# Reshaping a minibinder against a gammaproteobacterial orphan protein

A phenylalanine in a loop of the target, an orphan protein from Gammaproteobacteria, is the landmark of this site. Both helices of a 73-residue minibinder lean on it, as does the long loop between them.

Target sequence: MMMAQTDNPTIKCGTHGTVNSAVVCCHLLQKTEGVLGFVENSPEPDDLQAWCGACEEFFLSEGEMTEAFRAFNNFSLVCEFCYAKIKQQHSANP

Starting binder: NLRMYAIVFFKLLKFVIEIYQKRTGKPIELKPGNPSHYELSEEIMTMLWSLWEIVSKEMKKEEKKEEKKKNNQ

Backbone model:
Amino acid sequence: MMMAQTDNPTIKCGTHGTVNSAVVCCHLLQKTEGVLGFVENSPEPDDLQAWCGACEEFFLSEGEMTEAFRAFNNFSLVCEFCYAKIKQQHSANP
Amino acid sequence: NLRMYAIVFFKLLKFVIEIYQKRTGKPIELKPGNPSHYELSEEIMTMLWSLWEIVSKEMKKEEKKEEKKKNNQ
Repeated sequence: MMMAQTDNPTIKCGTHGTVNSAVVCCHLLQKTEGVLGFVENSPEPDDLQAWCGACEEFFLSEGEMTEAFRAFNNFSLVCEFCYAKIKQQHSANP
Repeated sequence: NLRMYAIVFFKLLKFVIEIYQKRTGKPIELKPGNPSHYELSEEIMTMLWSLWEIVSKEMKKEEKKEEKKKNNQ
């Protein structure tokens, strides 16, 4: 099952052209002044998938990918450059 | 192995997106926005959840087999 690499499908961003895709929860798409946390699920550096701290707490308390968690998480695709900006914004980094 | 369920789920998403792009002949285009993003279509989500039900059942089956190892005492 384990391949030599994890492929990120490429997508078209109007600003950046054809770039790697990434996945974030819906909460990370919102404009907020606070730091929501940024939990990356995969150790692979090119496997860009993450959710906020609230999603992490919910995920851990449910113990599996429940319907309630799926609705709360409500993930979307973003480009790798937006992913990097969201990560900077929501990582606790003094 | 709860983290593994999340990892596998999003690997399935990537597989489904590749299939979708091959069928349409074009990469998915992000909707302009702040940030630009793509809300997954009903078609993609239906396929993803169908595959996830199959894969997650197989993962739980393997967990059950590992518990059976205790049967040897």

That residue is target Phe75, and around it sit the binder's Phe9, Phe10, Leu13, Leu40 and Met45. The binder's loop also pairs its backbone with target Lys12 and Leu77. All structures and outcomes here are computed predictions, and none has been measured.

Each round makes one or more swaps in the incumbent, the best binder design so far.

## 1. L2A

L2A ranks about level with the starting design, which remains the incumbent. Binder Leu2, at the start of the first helix, rests against target Phe59, Leu60 and Gly63. Alanine loses Leu60 but keeps the others, and binder Tyr5 picks up target Glu64. The leucine's extra reach appears dispensable.

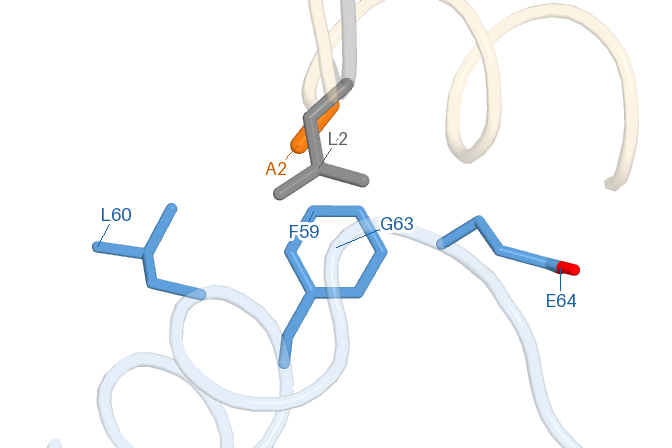
L2A beside target Phe59, Leu60 and Gly63, with the old side chain gray, the new one orange and target residues blue. Each close-up shows one of several predicted models, with close polar atoms joined by dashes; the text counts only contacts that most of the models share.

## 2. H37Y

With H37Y, the ranking hardly moves, and the swap is set aside. In the binder's loop, His37 touches target Leu29 and Ser76, whereas tyrosine touches only Leu29. The larger ring finds no additional partner.

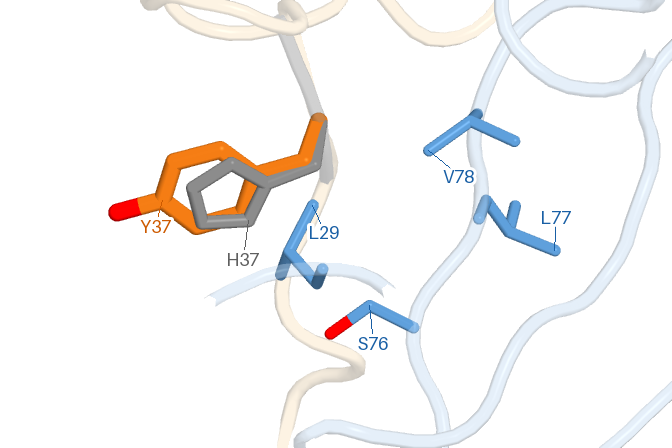
H37Y with target Leu29, Ser76, Leu77 and Val78.

## 3. L13F

L13F underperforms in silico and is dropped. Leu13, in the binder's first helix, lies against target Phe75. Phenylalanine keeps that contact and adds target Val23 and Leu77, so the contacts alone do not explain the decline. A rigid ring may fit this space less comfortably than leucine, even while touching more of it.

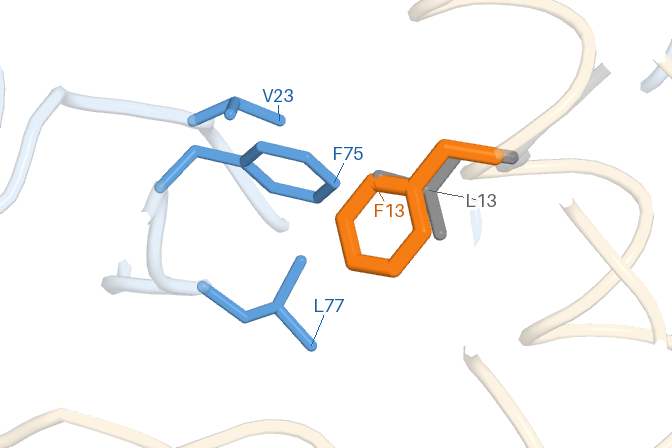
L13F among target Val23, Phe75 and Leu77.

## 4. P27F

P27F leaves the ranking essentially unchanged, so proline stays. Binder Pro27, in the loop, only grazes the target strand from Thr10 to Lys12. Phenylalanine settles against Thr10 and Lys12, but these polar neighbours probably offer an aromatic ring little reward.

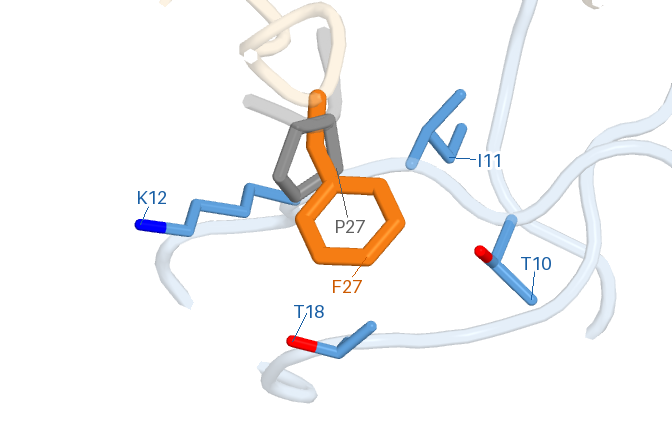
P27F alongside target Thr10, Ile11 and Lys12.

## 5. I7L/K14E/L30A/S36E

The combination I7L/K14E/L30A/S36E is a poorer predicted binder, and the incumbent stands. In the first helix, binder Lys14 forms a salt bridge with target Asp47 and a hydrogen bond with Asn8. Glutamate loses both and sets a negative charge beside that aspartate. In the loop, Ala30 gives up the leucine's packing against target Ile11, Cys13, Val78 and Cys79, along with its backbone bond to Lys12.

Binder Leu7 keeps target Ser42 but loses Asn41, while binder Glu36 gains target Cys82. Charge repulsion and lost loop packing are both plausible causes, though neither is isolated.

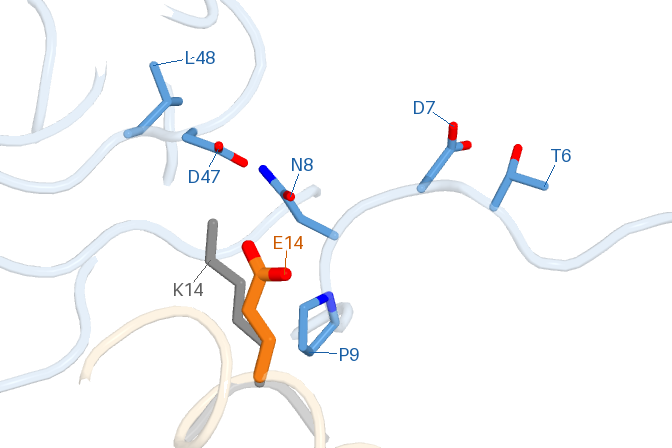
K14E near target Asn8, Pro9 and Asp47.

## 6. F10K/I17V

F10K/I17V ranks far lower and is discarded. From the first helix, binder Phe10 nestles among target Val23, Gln49, Trp51 and Phe75. Lysine adds a hydrogen bond to the backbone of target Leu48 but loses both aromatic partners. Further along, shortening binder Ile17 to valine keeps target Pro9 and forfeits Leu77. A charge in a largely nonpolar pocket is probably costly, although the valine may share the blame.

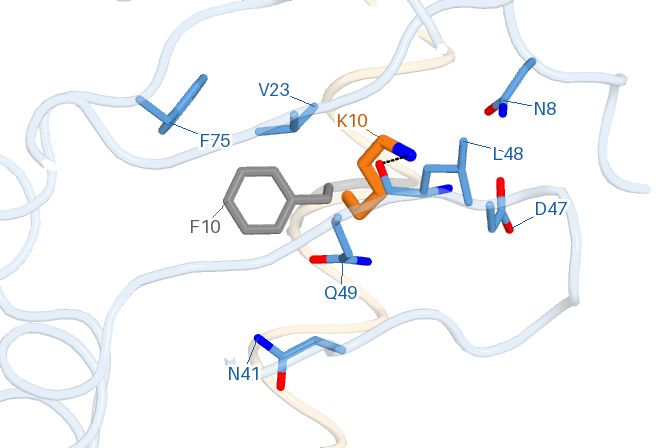
F10K with target Val23, Leu48, Gln49 and Phe75.

## 7. I28F/L30F

I28F/L30F roughly ties with the incumbent and is not adopted. Both binder loop positions retain their backbone bonds to target Lys12. Phe28 adds target Leu77 to its contact with Ile11. Phe30 trades target Ile11, Cys13 and Cys79 for Leu29 and Cys82, and gains a backbone bond to Gly14. This stretch seems to accommodate larger hydrophobic groups without profiting from them.

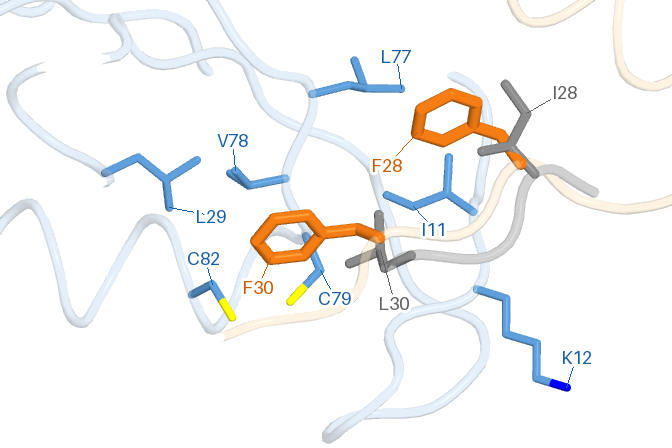
I28F and L30F with target Ile11, Lys12, Leu29, Leu77 and Cys82.

## 8. E18K/L48A

No clear change in rank follows E18K/L48A, and neither swap is kept. Binder Glu18, in the first helix, sits near the similarly charged target Asp7. Lysine removes that mismatch, touches target Asp7 and Pro9, and hydrogen-bonds to the backbone of Thr6. In the second helix, Ala48 loses the leucine's faint contact with target Phe75. The effects may both be small, or they may cancel.

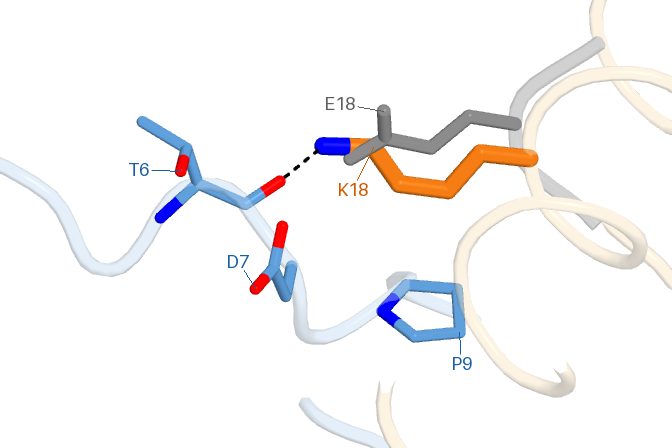
E18K beside target Thr6, Asp7 and Pro9.

## 9. E18I/Y38E

E18I/Y38E outperforms the starting design in silico and becomes the incumbent. Binder Ile18 replaces the acid near target Asp7 with a neutral side chain that lies against Asp7 and Pro9. In the loop, Glu38 keeps the backbone bond to target Leu77 but loses the tyrosine's packing there. Binder Ile28 shifts from target Ile11 to Leu77, and binder Ser36 gains a hydrogen bond to the backbone of target Gly14.

Round 8 also removes the like-charge pairing, without a gain, so relief of repulsion may not be the whole story. Nonpolar packing at position 18 and the adjusted loop could both contribute.

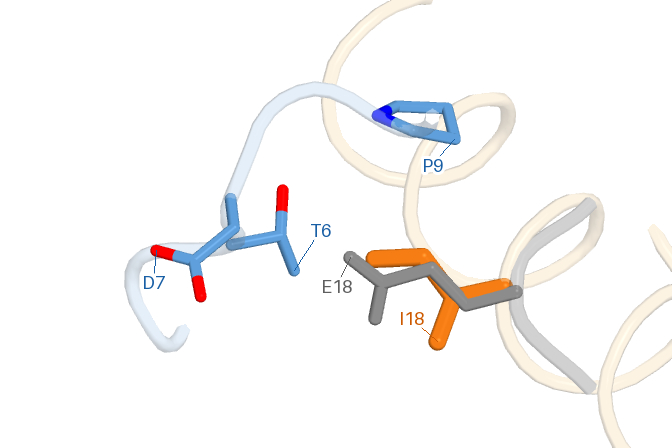
E18I beside target Thr6, Asp7 and Pro9.

## 10. H37Y

On the new incumbent, H37Y again ranks about the same and is left out. Histidine and tyrosine now both touch just target Leu29, suggesting that either ring can do this modest job.

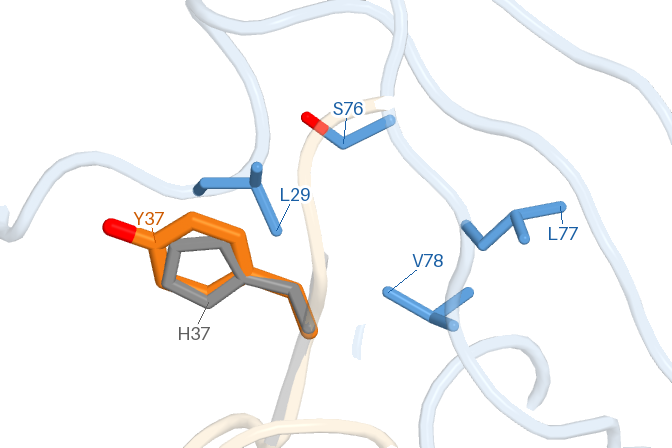
H37Y near target Leu29, Ser76, Leu77 and Val78.

## 11. P27L/N34E/H37Y/L40P

P27L/N34E/H37Y/L40P gives a better predicted binder, and all four loop swaps are carried forward. Leu27 contacts target Lys12, where proline had been touching Ile11, and binder Glu29 gains a salt bridge to that lysine. Tyr37 reaches target Ser76 as well as Leu29. Pro40 keeps target Phe75 while releasing Leu77, and position 34 has no lasting target contact before or after.

Moving a proline from one part of a loop to another changes where the backbone is restrained, which might favor the bound shape. No single swap can take the credit, though round 10 shows that H37Y is not enough alone.

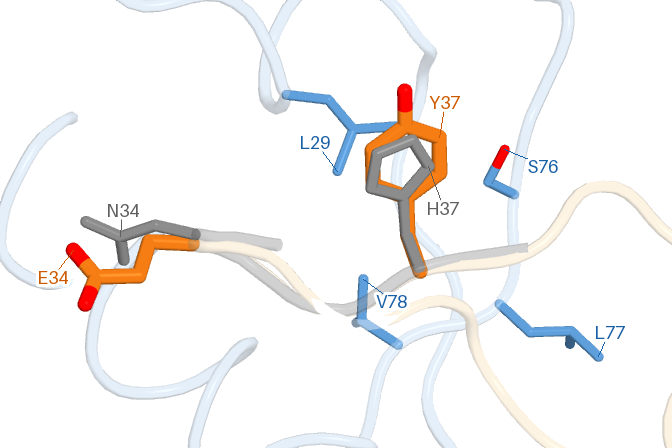
H37Y and N34E with target Leu29, Ser76, Leu77 and Val78.

## 12. L2P

L2P ranks alongside the incumbent, which keeps its leucine. Like alanine earlier, proline holds on to target Phe59 and Gly63 and loses Leu60. Proline usually disrupts a helix, but is probably tolerated here because residues in the first turn need not donate a helical hydrogen bond.

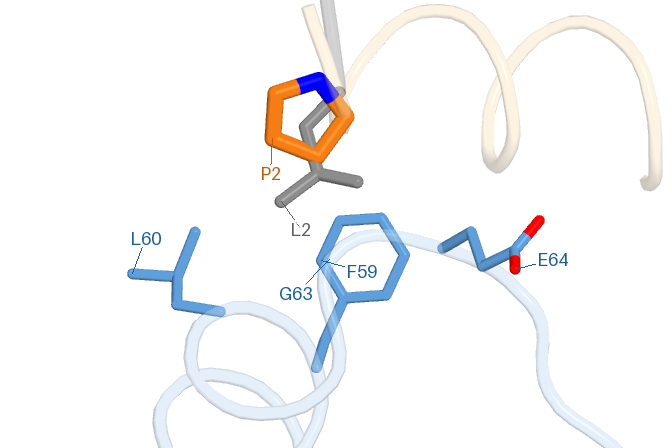
L2P next to target Phe59, Leu60 and Gly63.

## 13. R3E/F10M/L13M/S36G

R3E/F10M/L13M/S36G ranks far worse and is rejected. The variant cannot be placed reliably on the target, so only the old contacts offer clues. Binder Arg3 hydrogen-bonds to target Asn41 and forms a salt bridge with Glu56, which glutamate would be expected to repel. Binder Phe10 and Leu13 both cover target Val23 and Phe75, where flexible methionines may fit less snugly. Glycine lacks the hydroxyl that binder Ser36 offers target Gly14. Any of these changes could contribute.

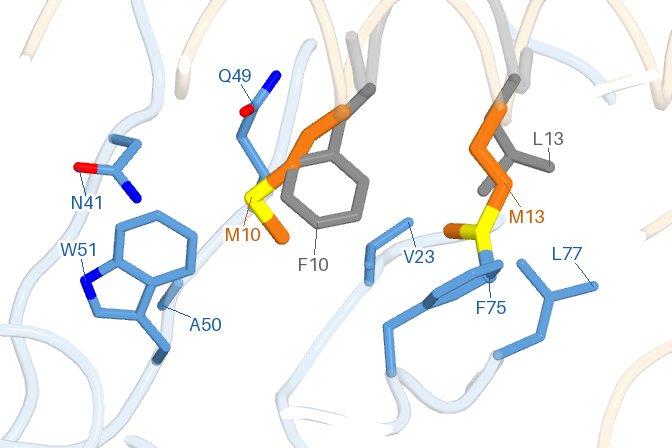
F10M and L13M with target Val23, Gln49, Trp51 and Phe75.

## 14. S56R

The ranking is indifferent to S56R, and serine stays. This position in the binder's second helix makes no consistent contact with the target as either residue, so the added charge apparently has little to act on.

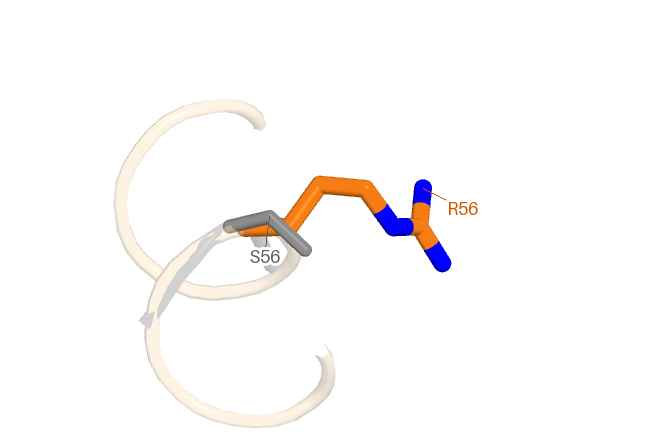
S56R, with no target residue near enough to be drawn.

## 15. W52Y

W52Y ranks on a par with the incumbent and is not retained. Tryptophan and tyrosine both reach from the second helix to target Met65, which binder Trp49 also touches in the variant. The smaller aromatic ring appears sufficient for this methionine.

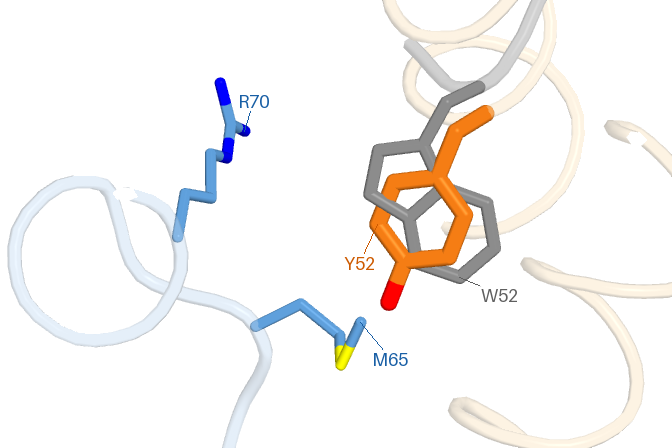
W52Y with target Met65 and Arg70.

## 16. W49M

W49M ranks higher, making this variant the incumbent. In the second helix, methionine preserves the tryptophan's contact with target Arg70, and binder Phe9 now reaches that arginine too. The gain belongs to this single swap. One reading is that a slimmer, more flexible side chain lets the arginine settle against both helices.

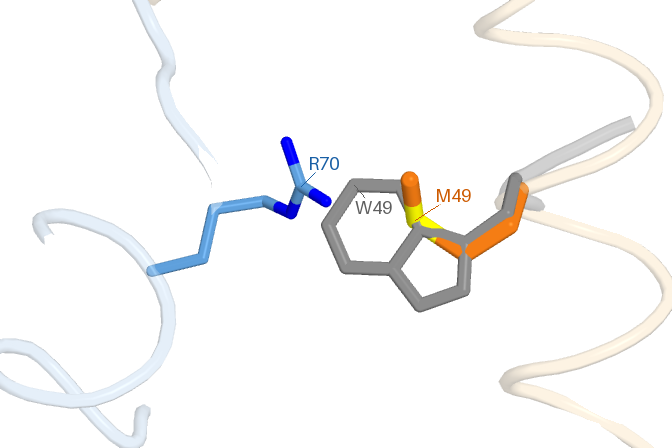
W49M beside target Arg70.

## 17. E38V

E38V underperforms the incumbent in silico, so glutamate remains. Valine keeps the loop's backbone bond to target Leu77 and adds packing against it, but binder Ser36 loses its hydrogen bond to target Gly14. That bond is also absent in the starting design, where Tyr38 leans on the same leucine. Glutamate may therefore support a loop arrangement worth more than direct packing at this position.

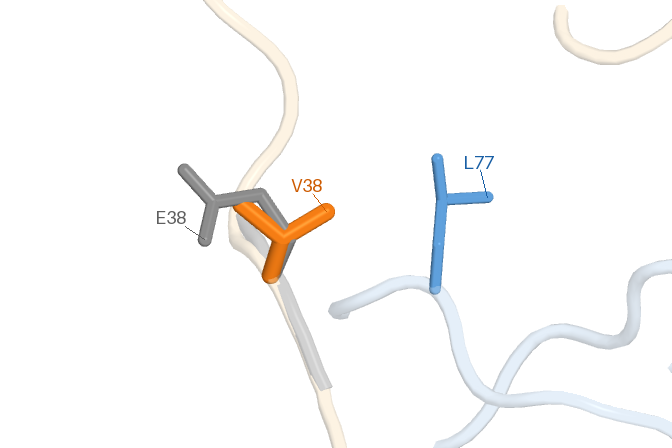
E38V beside target Leu77.

## 18. I28E/L30Y

I28E/L30Y is a far poorer predicted binder, and the incumbent holds. Both loop positions keep their backbone bonds to target Lys12, and Glu28 still touches target Leu77. Tyr30 gains a backbone bond to target Gly14 but loses packing against Lys12 and Cys13. In the first helix, binder Ala6 and Ile7 lose target Asn41, and Ile7 also loses Ser42.

Since phenylalanines are tolerated at both loop positions in round 7, polarity is a likelier problem than bulk. A carboxylate or hydroxyl pays to shed water against a nonpolar surface, though this pair of swaps cannot show which matters more.

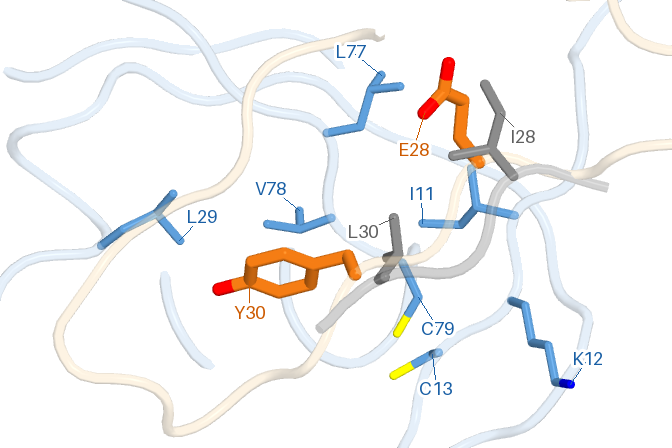
I28E and L30Y with target Ile11, Lys12, Cys13, Leu77 and Val78.

## What this target wants from a binder

The best design overall emerges from round 16. It carries E18I/P27L/N34E/H37Y/Y38E/L40P/W49M, ranks far better than the start and has a confidently predicted interface.

Final binder: NLRMYAIVFFKLLKFVIIIYQKRTGKLIELKPGEPSYEEPSEEIMTMLMSLWEIVSKEMKKEEKKEEKKKNNQ

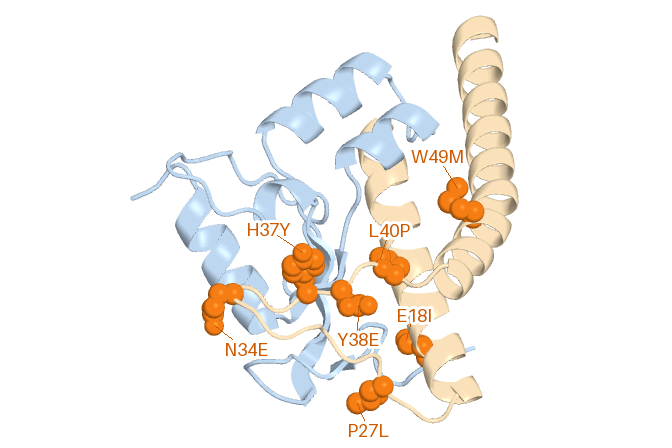
The whole final complex, with the target pale blue, the binder pale orange and side chains that differ from the start shown as orange spheres.

The predictions favor a hydrophobic centre around target Phe75, Val23 and Trp51, met by an aromatic residue at binder position 10 and leucine at 13. Binder Ile17 and Ile18 extend that surface over target Pro9. At the edges, the favored design matches charges: binder Arg3 with target Glu56, binder Lys11 and Lys14 with target Asp47, and binder Glu29 with target Lys12.

In the loop, they favor backbone pairing with target Lys12 and Leu77, sizeable nonpolar side chains at binder positions 28 and 30, and Glu38 alongside the hydrogen-bonding Ser36. Binder Leu27, Glu34, Tyr37 and Pro40 are supported only as a set. In the second helix, methionine is preferred to tryptophan at 49, facing target Arg70. Binder positions 2, 52 and 56 tolerate the swaps tried.

The predictions argue directly against phenylalanine at binder position 13 and valine at 38. With less certainty, because the swaps come in groups, they discourage acids at 3, 14 and 28, losing the ring at 10, and alanine or tyrosine at 30.